# Side-chain edits in a minibinder against an *Azospirillum* aryl-sulfate sulfotransferase

A tyrosine stands on a helix of the target, an aryl-sulfate sulfotransferase from *Azospirillum*, amid nonpolar residues bordered by charged ones. A 92-residue minibinder meets this surface mainly through its third helix. All structures and outcomes here are computed, so the rankings reflect predicted interfaces rather than measured affinities.

Target sequence: MKTNTSAVVFALDGRRITVELEEEFWEALRDVAARQNTDLATLVEQLNRRRGADSLTTALRMFAIAYYRSAVEAQEAGAILLRAN

Starting binder: SKILKKILRDAAKKAAKMNVGSNVELAERFEKVAKEGYDKWREEYGVNDPELEDFFNKLVTFVLVKFYKRVREEGLTVAEGKEALAEIVEDL

Folding the sequences together gives this model.
């Protein structure tokens, strides 16, 4: 299996929490943080607060997928409009 | 993990035969079929292993993130997306 997993440590809920994700997920999260003019640690803290019953890694994976899915949706919508003309 | 890869491969083949209008729909069909295939296999063989289920779900999300990233970066058509999805699964 060809995975490139990285671990990053965050200060969350008064503790040091190590998060391991495949690099593709980290790339998505960093891209979102940059677009929001914030940093990765702030984004992860926000997602941790809003995760509900999901584990942190599940919440981060789901957020990254939703980010890329939305980008593809926008791209596909734009392509359809061009063809309709 | 041979069985998990087979489940994902079968799901990619099945989704590729479906009449989908977008790569987002293709990905959603793939995810649904993959999870259904895992559940059917688990029930058939009496498997109750939460760690294996977690690992399978991580494989699905890994395939999805690679697929969406590639579609976005390369501007793939649906036909190209079907090929990319199969390739990503084979490379697991």
């Amino acid at each position: 299996m060809k995975t490139n997993t990285s671990a990053v440590v965050f200060a969350l809920d008064g503790r040091r929490i190590t998060v391991e994700l495949e690099e593709e997920f980290w790339e998505a999260l960093r891209d979102v943080a940059a677009r929001q003019n914030t940093d990765l640690a702030t984004l992860v803290e926000q997602l941790n607060r809003r995760r509900g019953a999901d584990s942190l890694t599940t919440a981060l994976r789901m957020f990254a997928i939703a980010y890329y899915r939305s980008a593809v949706e926008a791209q596909e919508a734009g392509a359809i409009l061009l063809r309709a003309n | 993990s041979k069985i998990l890869k087979k489940i994902l491969r079968d799901a990619a083949k099945k989704a590729a035969k479906m009449n989908v209008g977008s790569n987002v729909e293709l990905a959603e069909r793939f995810e649904k079929v993959a999870k259904e295939g895992y559940d059917k296999w688990r029930e058939e063989y009496g498997v109750n292993d939460p760690e294996l289920e977690d690992f399978f779900n991580k494989l699905v999300t890994f395939v999805l993130v690679k697929f969406y990233k590639r579609v976005r970066e390369e501007g793939l058509t649906v036909a190209e997306g079907k090929e990319a999805l199969a390739e990503i699964v084979e490379d697991l």

Every edit is made in the binder, and each variant is compared with the current lead, the best design up to that point.

## Phe62Tyr

Binder Phe62, on helix 3, rests against target Thr3 and Glu22. Should the binder carry Phe62Tyr, its affinity is predicted to rise, and this variant becomes the current lead. Tyrosine keeps both contacts, while binder Lys58 and Thr61 gain hydrogen bonds to target Arg61, so the benefit may be indirect.

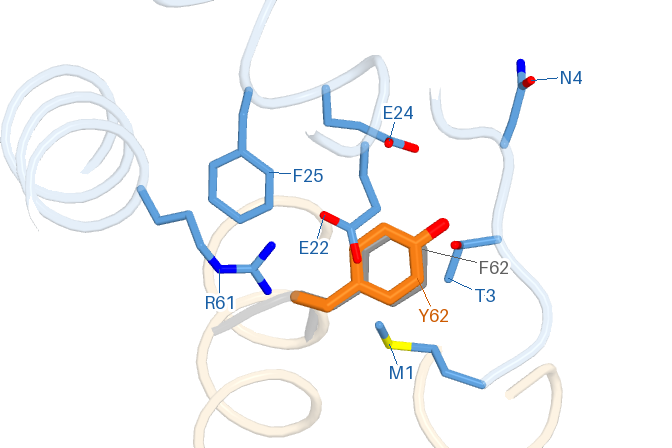
Phe62Tyr, with the old side chain gray, the new one orange, and target residues including Thr3, Glu22 and Arg61 blue. Only one of the repeated predictions is pictured each time, with dashes for its possible hydrogen bonds; the discussion ignores those that don't recur across predictions.

## Asn23Tyr

On helix 2, binder Asn23 makes a backbone hydrogen bond to target Glu76. Asn23Tyr appears to impair predicted binding severely. The ring preserves that bond and reaches target Val72, but binder Val24 loses Val72 and backbone bonds to target Arg61 and Gln75 disappear. The added bulk probably unseats its neighbours.

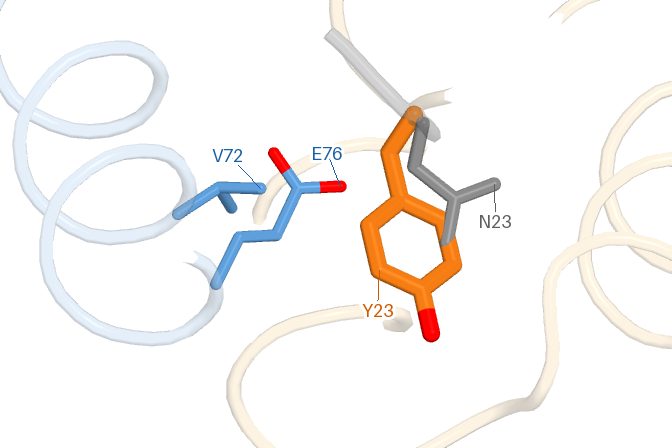
Asn23Tyr beside target Val72 and Glu76.

## Ser22Asp/Thr61Ile

Binder Ser22, in a loop, grazes target Glu76, and Thr61, on helix 3, hydrogen-bonds to target Arg61. Of note, Ser22Asp/Thr61Ile greatly weakens predicted affinity. Isoleucine reaches target Phe25 and Met62, but the bonds to Arg61 vanish and aspartate brings a negative charge beside Glu76. Either edit could be responsible.

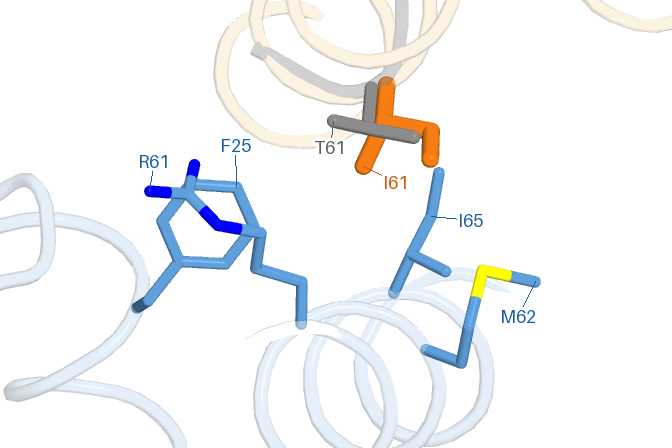
Thr61Ile among target Phe25, Arg61, Met62 and Ile65.

## Lys58Arg/Thr61Glu

Binder Lys58 and Thr61, a helical turn apart, both hydrogen-bond to target Arg61. Set against the current lead, Lys58Arg/Thr61Glu proves superior in predicted binding, and both edits are carried forward. Both new residues lie against Arg61, and binder Glu61 and Leu64 contact target Ile65. The glutamate may add packing while tempering repulsion between the arginines.

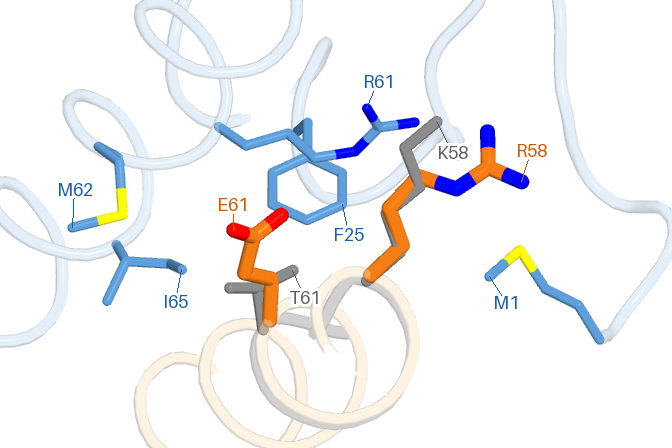
Lys58Arg/Thr61Glu near target Arg61 and Ile65.

## Phe55Leu/Tyr68Arg/Arg72Leu

Along helix 3, binder Phe55 brushes target Met1, and binder Tyr68 lies across target Ile65, Tyr68, Arg69 and Val72. Binder Arg72 touches target Tyr68 and Ala71 and forms a salt bridge with Asp31. Should the binder carry Phe55Leu/Tyr68Arg/Arg72Leu, its affinity is expected to fall sharply. It docks differently, with Arg68 pairing with target Asp31 and Leu72 moving to target Phe25 and Ala28. Losing the binder's tyrosine plausibly removes an anchor, although that edit is not isolated.

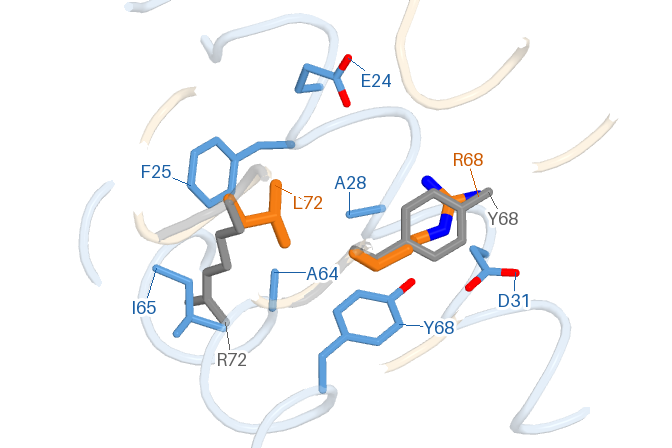
Tyr68Arg/Arg72Leu near target Phe25, Asp31 and Tyr68, with the old binder laid onto the new pose.

## Arg72Phe

Binder Arg72 pairs with target Asp31 but also sits near the positive target Arg35. Arg72Phe appears to have no real effect on predicted binding. The ring keeps target Tyr68 and Ala71, a backbone bond forms to target Gln75, and binder Lys69 takes over Asp31, which may compensate for the lost bridge.

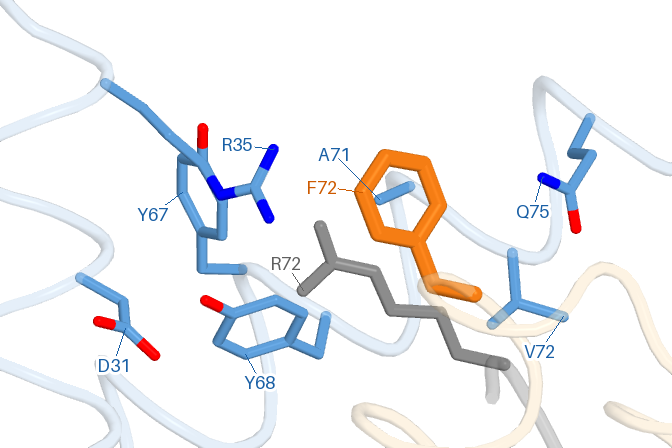
Arg72Phe with target Asp31, Tyr68, Ala71 and Gln75.

## Glu61Ile/Leu64Met/Tyr68Met

Binder Glu61, Leu64 and Tyr68 converge on target Ile65 from helix 3. For Glu61Ile/Leu64Met/Tyr68Met, the prediction is much weaker affinity. Isoleucine contacts target Phe25 and Ile65, but neither methionine holds Ile65. Thinner packing there is a likely cause, though no single edit can be blamed.

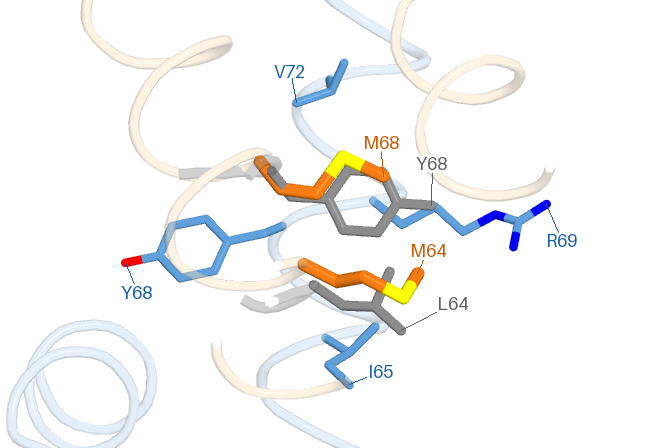
Leu64Met/Tyr68Met facing target Ile65, Tyr68, Arg69 and Val72.

## Val65Tyr

Binder Val65, on helix 3, nestles among target Phe25, Ile65 and Tyr68. Compared with the current lead, Val65Tyr is far inferior in modelled binding. Tyrosine bonds to the backbone of target Glu24, but binder Tyr62, Leu64 and Lys66 all lose packing. The space seems too small for the ring.

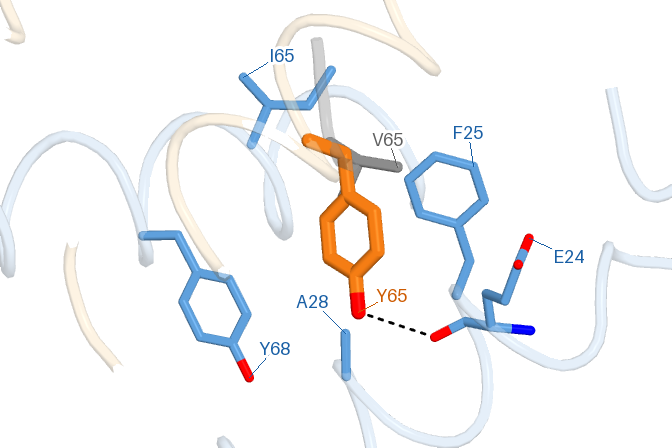
Val65Tyr among target Glu24, Phe25, Ala28 and Tyr68.

## Arg58Val/Glu61Gln/Lys66Leu

Binder Arg58 and Glu61 touch target Arg61, while Lys66, further along helix 3, forms a salt bridge with target Glu24. Should the binder carry Arg58Val/Glu61Gln/Lys66Leu, its predicted affinity holds steady. The neutral replacements keep the same packing partners, suggesting that these charges together contribute little net benefit.

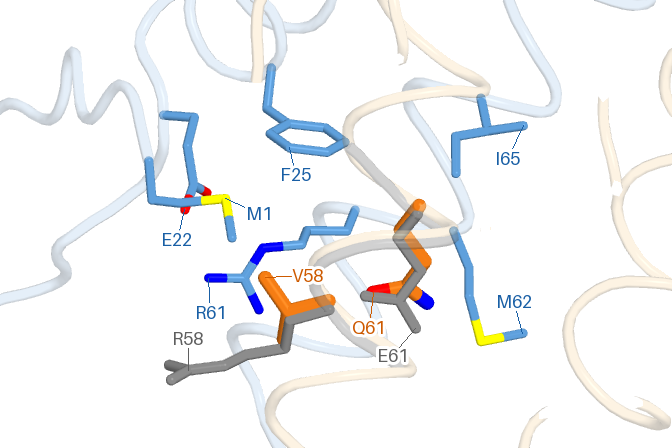
Arg58Val/Glu61Gln beside target Arg61 and Ile65.

## Phe55Leu

Binder Phe55 makes only glancing contact with target Met1. Phe55Leu appears to leave computed binding essentially unchanged. Leucine finds no lasting partner, so the position seems peripheral and an unlikely cause of the loss with Phe55Leu/Tyr68Arg/Arg72Leu.

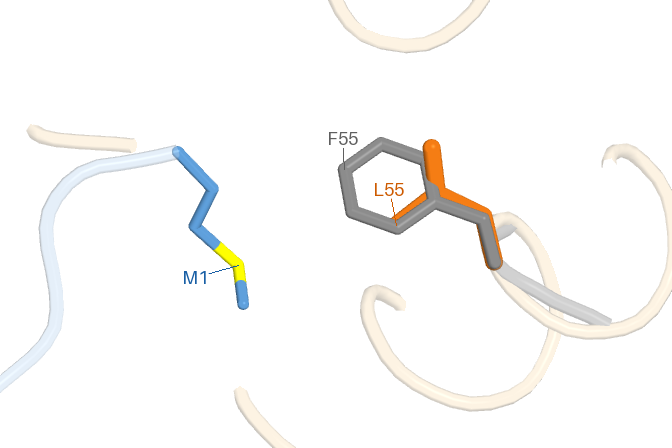
Phe55Leu near target Met1.

## Asp39Lys/Arg72Phe

Binder Asp39, on helix 2, has no persistent target contact, whereas Arg72 pairs with target Asp31. As for Asp39Lys/Arg72Phe, it leaves predicted affinity about as it is. Lys39 also stays off the interface, and binder Lys69 switches from target Glu27 to Asp31, probably offsetting the lost arginine bridge again.

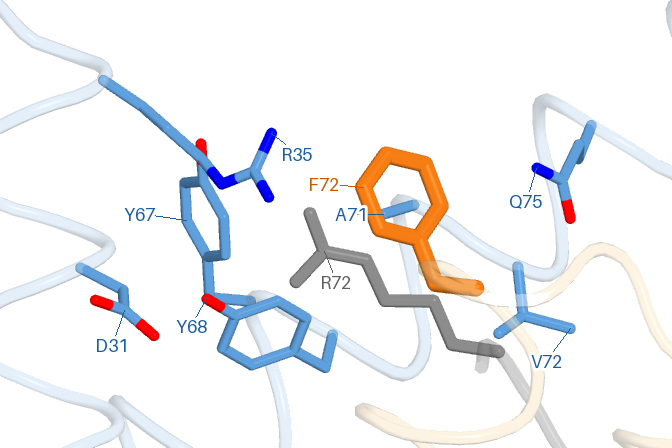
Arg72Phe alongside target Asp31, Tyr68, Ala71 and Gln75.

## Leu59Val/Arg72Val/Gly75Ser

Binder Leu59, on helix 3, touches target Met1, Arg72 spans target Asp31, Tyr68 and Ala71, and the loop residue Gly75 skims target Gln75. Set against the current lead, Leu59Val/Arg72Val/Gly75Ser is indistinguishable in predicted binding. Val59 keeps Met1 and Val72 keeps Ala71. New hydrogen bonds to Gln75 from positions 72 and 75 may balance the lost contacts.

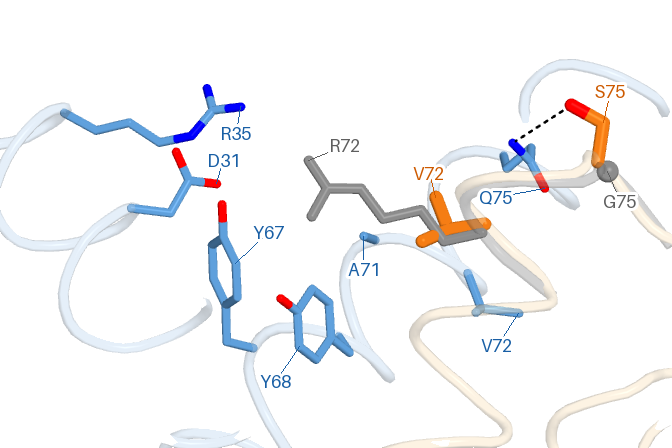
Arg72Val/Gly75Ser near target Ala71 and Gln75.

## Tyr62Ile

Binder Tyr62 leans on target Glu22. Should the binder carry Tyr62Ile, its affinity is expected to stay level. Isoleucine additionally reaches target Thr3, Glu24 and Phe25, but binder Leu64 loses target Ile65 and binder Lys69 loses its bridge to target Glu27, perhaps cancelling the gain.

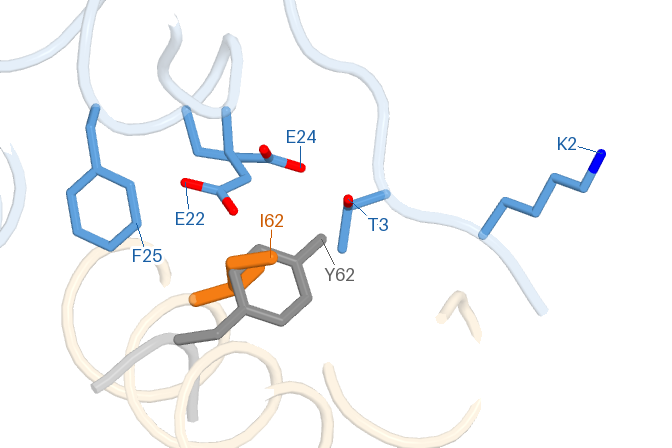
Tyr62Ile among target Thr3, Glu22, Glu24 and Phe25.

## Leu64Trp/Val65Glu/Lys66His

Binder Leu64 and Val65 touch target Ile65, and Lys66 pairs with target Glu24. Leu64Trp/Val65Glu/Lys66His appears to impair modelled binding greatly. Tryptophan keeps Ile65 and histidine hydrogen-bonds to Glu24, but the new glutamate sits in largely nonpolar surroundings beside that same acid. Charge burial and repulsion are plausible causes, though the other edits may contribute.

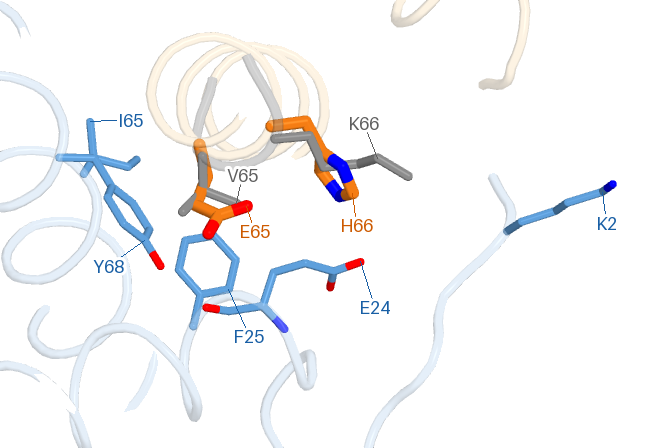
Val65Glu/Lys66His with target Glu24, Phe25 and Ile65.

## Val24Thr/Glu28Arg/Tyr62Val

On helix 2, binder Val24 contacts target Arg69, Val72 and Glu73, and binder Glu28 pairs with Arg69. Binder Tyr62 touches target Glu22. For Val24Thr/Glu28Arg/Tyr62Val, the prediction is much the same affinity. Arg28 leaves the interface and Thr24 sheds some packing, but threonine's hydrogen bonds to target Glu76 and Val62's contacts with target Glu24 and Phe25 may compensate.

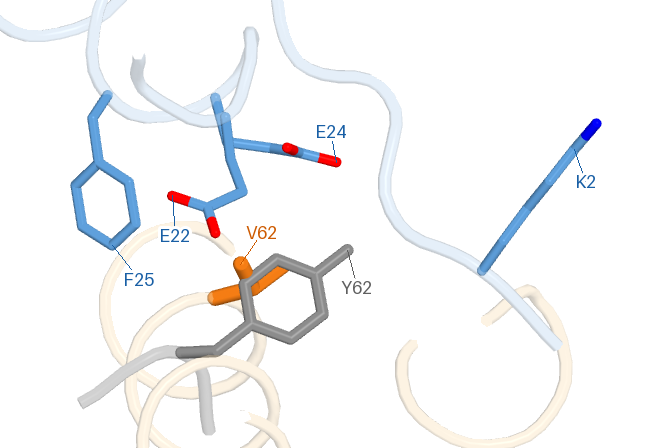
Tyr62Val beside target Glu22, Glu24 and Phe25.

## Leu59Val/Tyr68Phe/Lys69Asp

Binder Leu59 touches target Met1, binder Tyr68 lies along the target helix from Ile65 to Val72, and Lys69 pairs with target Glu27. Compared with the current lead, Leu59Val/Tyr68Phe/Lys69Asp is inferior in predicted binding. Valine and phenylalanine preserve the packing, but aspartate faces Glu27 and binder Arg72 loses its bridge to target Asp31. The charge reversal is the likeliest cause.

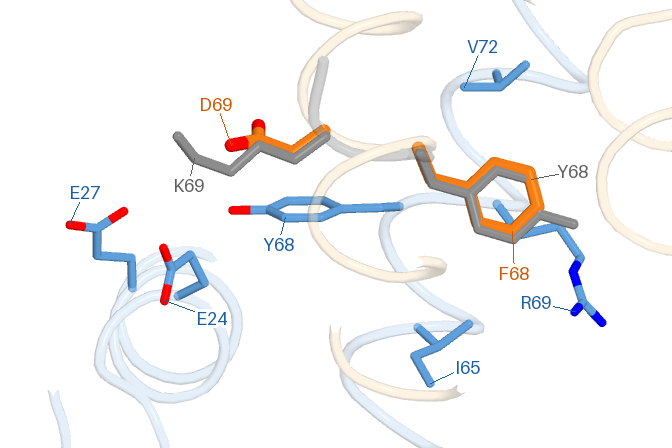
Tyr68Phe/Lys69Asp facing target Glu27, Ile65, Tyr68 and Val72.

## Glu28Arg/Arg58Ile/Tyr62Met

Binder Glu28, Arg58 and Tyr62 meet target Arg69, Arg61 and Glu22, respectively. Should the binder carry Glu28Arg/Arg58Ile/Tyr62Met, its computed affinity scarcely moves. Arg28 pairs with target Glu73 but lies near Arg69, Ile58 removes a like charge beside Arg61, and methionine adds target Thr3 and Phe25. These effects may roughly cancel.

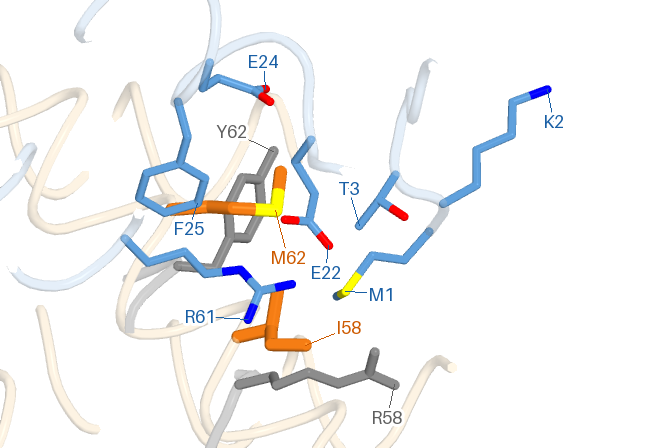
Arg58Ile/Tyr62Met near target Thr3, Glu22, Phe25 and Arg61.

## Tyr62Val

Binder Tyr62, resting on target Glu22, is the only residue edited here. Tyr62Val appears to have no appreciable effect on predicted binding. Valine adds target Glu24 and Phe25, while the binder's salt bridges to target Glu27 and Asp31 lapse, suggesting a trade like that made by isoleucine.

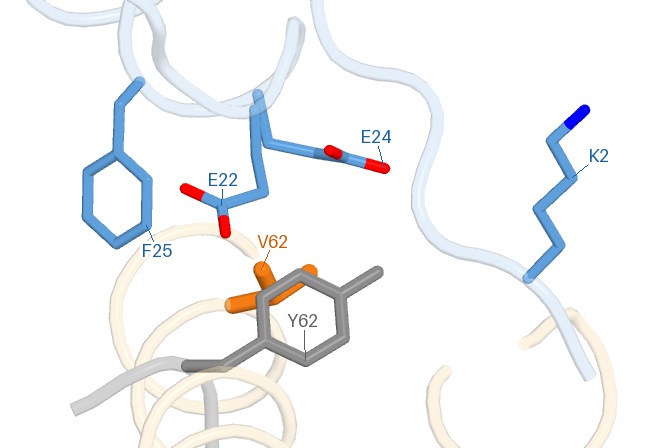
Tyr62Val with target Lys2, Glu22, Glu24 and Phe25.

## Glu61Leu/Tyr62Ile/Arg72Phe

Binder Glu61 touches target Arg61 and Ile65, Tyr62 touches target Glu22, and Arg72 pairs with target Asp31. As for Glu61Leu/Tyr62Ile/Arg72Phe, it improves predicted affinity and becomes the current lead. Leucine adds target Phe25 and Met62, isoleucine adds target Thr3 and Glu24, and phenylalanine lies against target Arg35, Tyr68, Ala71 and Gln75. Since the latter two edits are neutral alone, leucine's nonpolar packing is an attractive explanation, but the gain may require the combination.

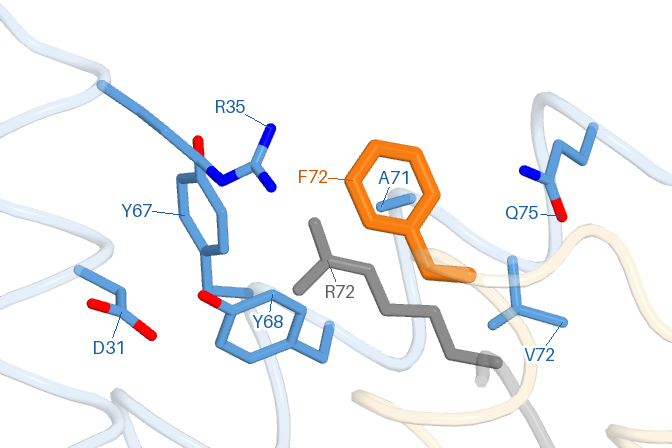
Arg72Phe among target Arg35, Tyr68, Ala71 and Gln75.

## Lys58Arg/Thr61Leu/Phe62Ile/Arg72Phe and the target's preferences

The highest-ranked design differs from the start by these four edits. It is predicted to bind far better, and its interface is modelled with confidence.

Final binder: SKILKKILRDAAKKAAKMNVGSNVELAERFEKVAKEGYDKWREEYGVNDPELEDFFNRLVLIVLVKFYKRVFEEGLTVAEGKEALAEIVEDL

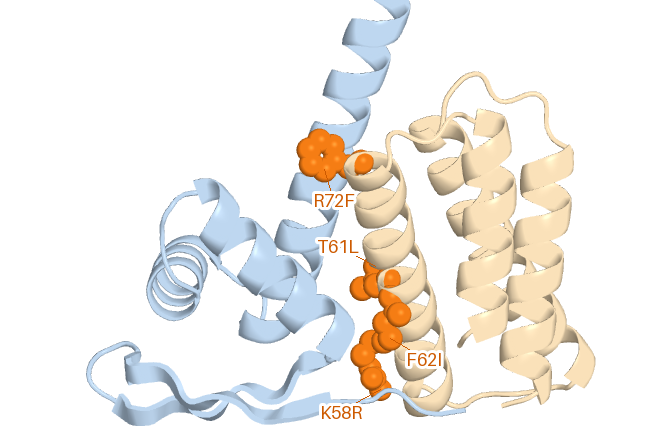
The final complex, with the target pale blue, the binder pale orange and side chains that differ from the start as orange spheres.

The predictions favor a binder whose third helix lays a nonpolar face across target Phe25, Ile65, Tyr68 and Val72. That face has leucine at position 61, a compact valine at 65 and an aromatic ring at 68. Beside it, they favor lysine at 69 to meet target Glu27 and Asp31, and asparagine over tyrosine at 23. Binder positions 55, 58, 62 and 72 are more tolerant, with 62 accepting tyrosine or several aliphatic residues and 72 either arginine or phenylalanine.

They disfavor bulk at binder position 65. On the less direct evidence of combined edits, they also disfavor a nonaromatic residue at 68 and acids at 22, 65 or 69, each of which faces a target glutamate. Isoleucine at 61 occurs only in multiple-edit variants predicted to bind far worse, so it cannot be assumed to substitute for leucine.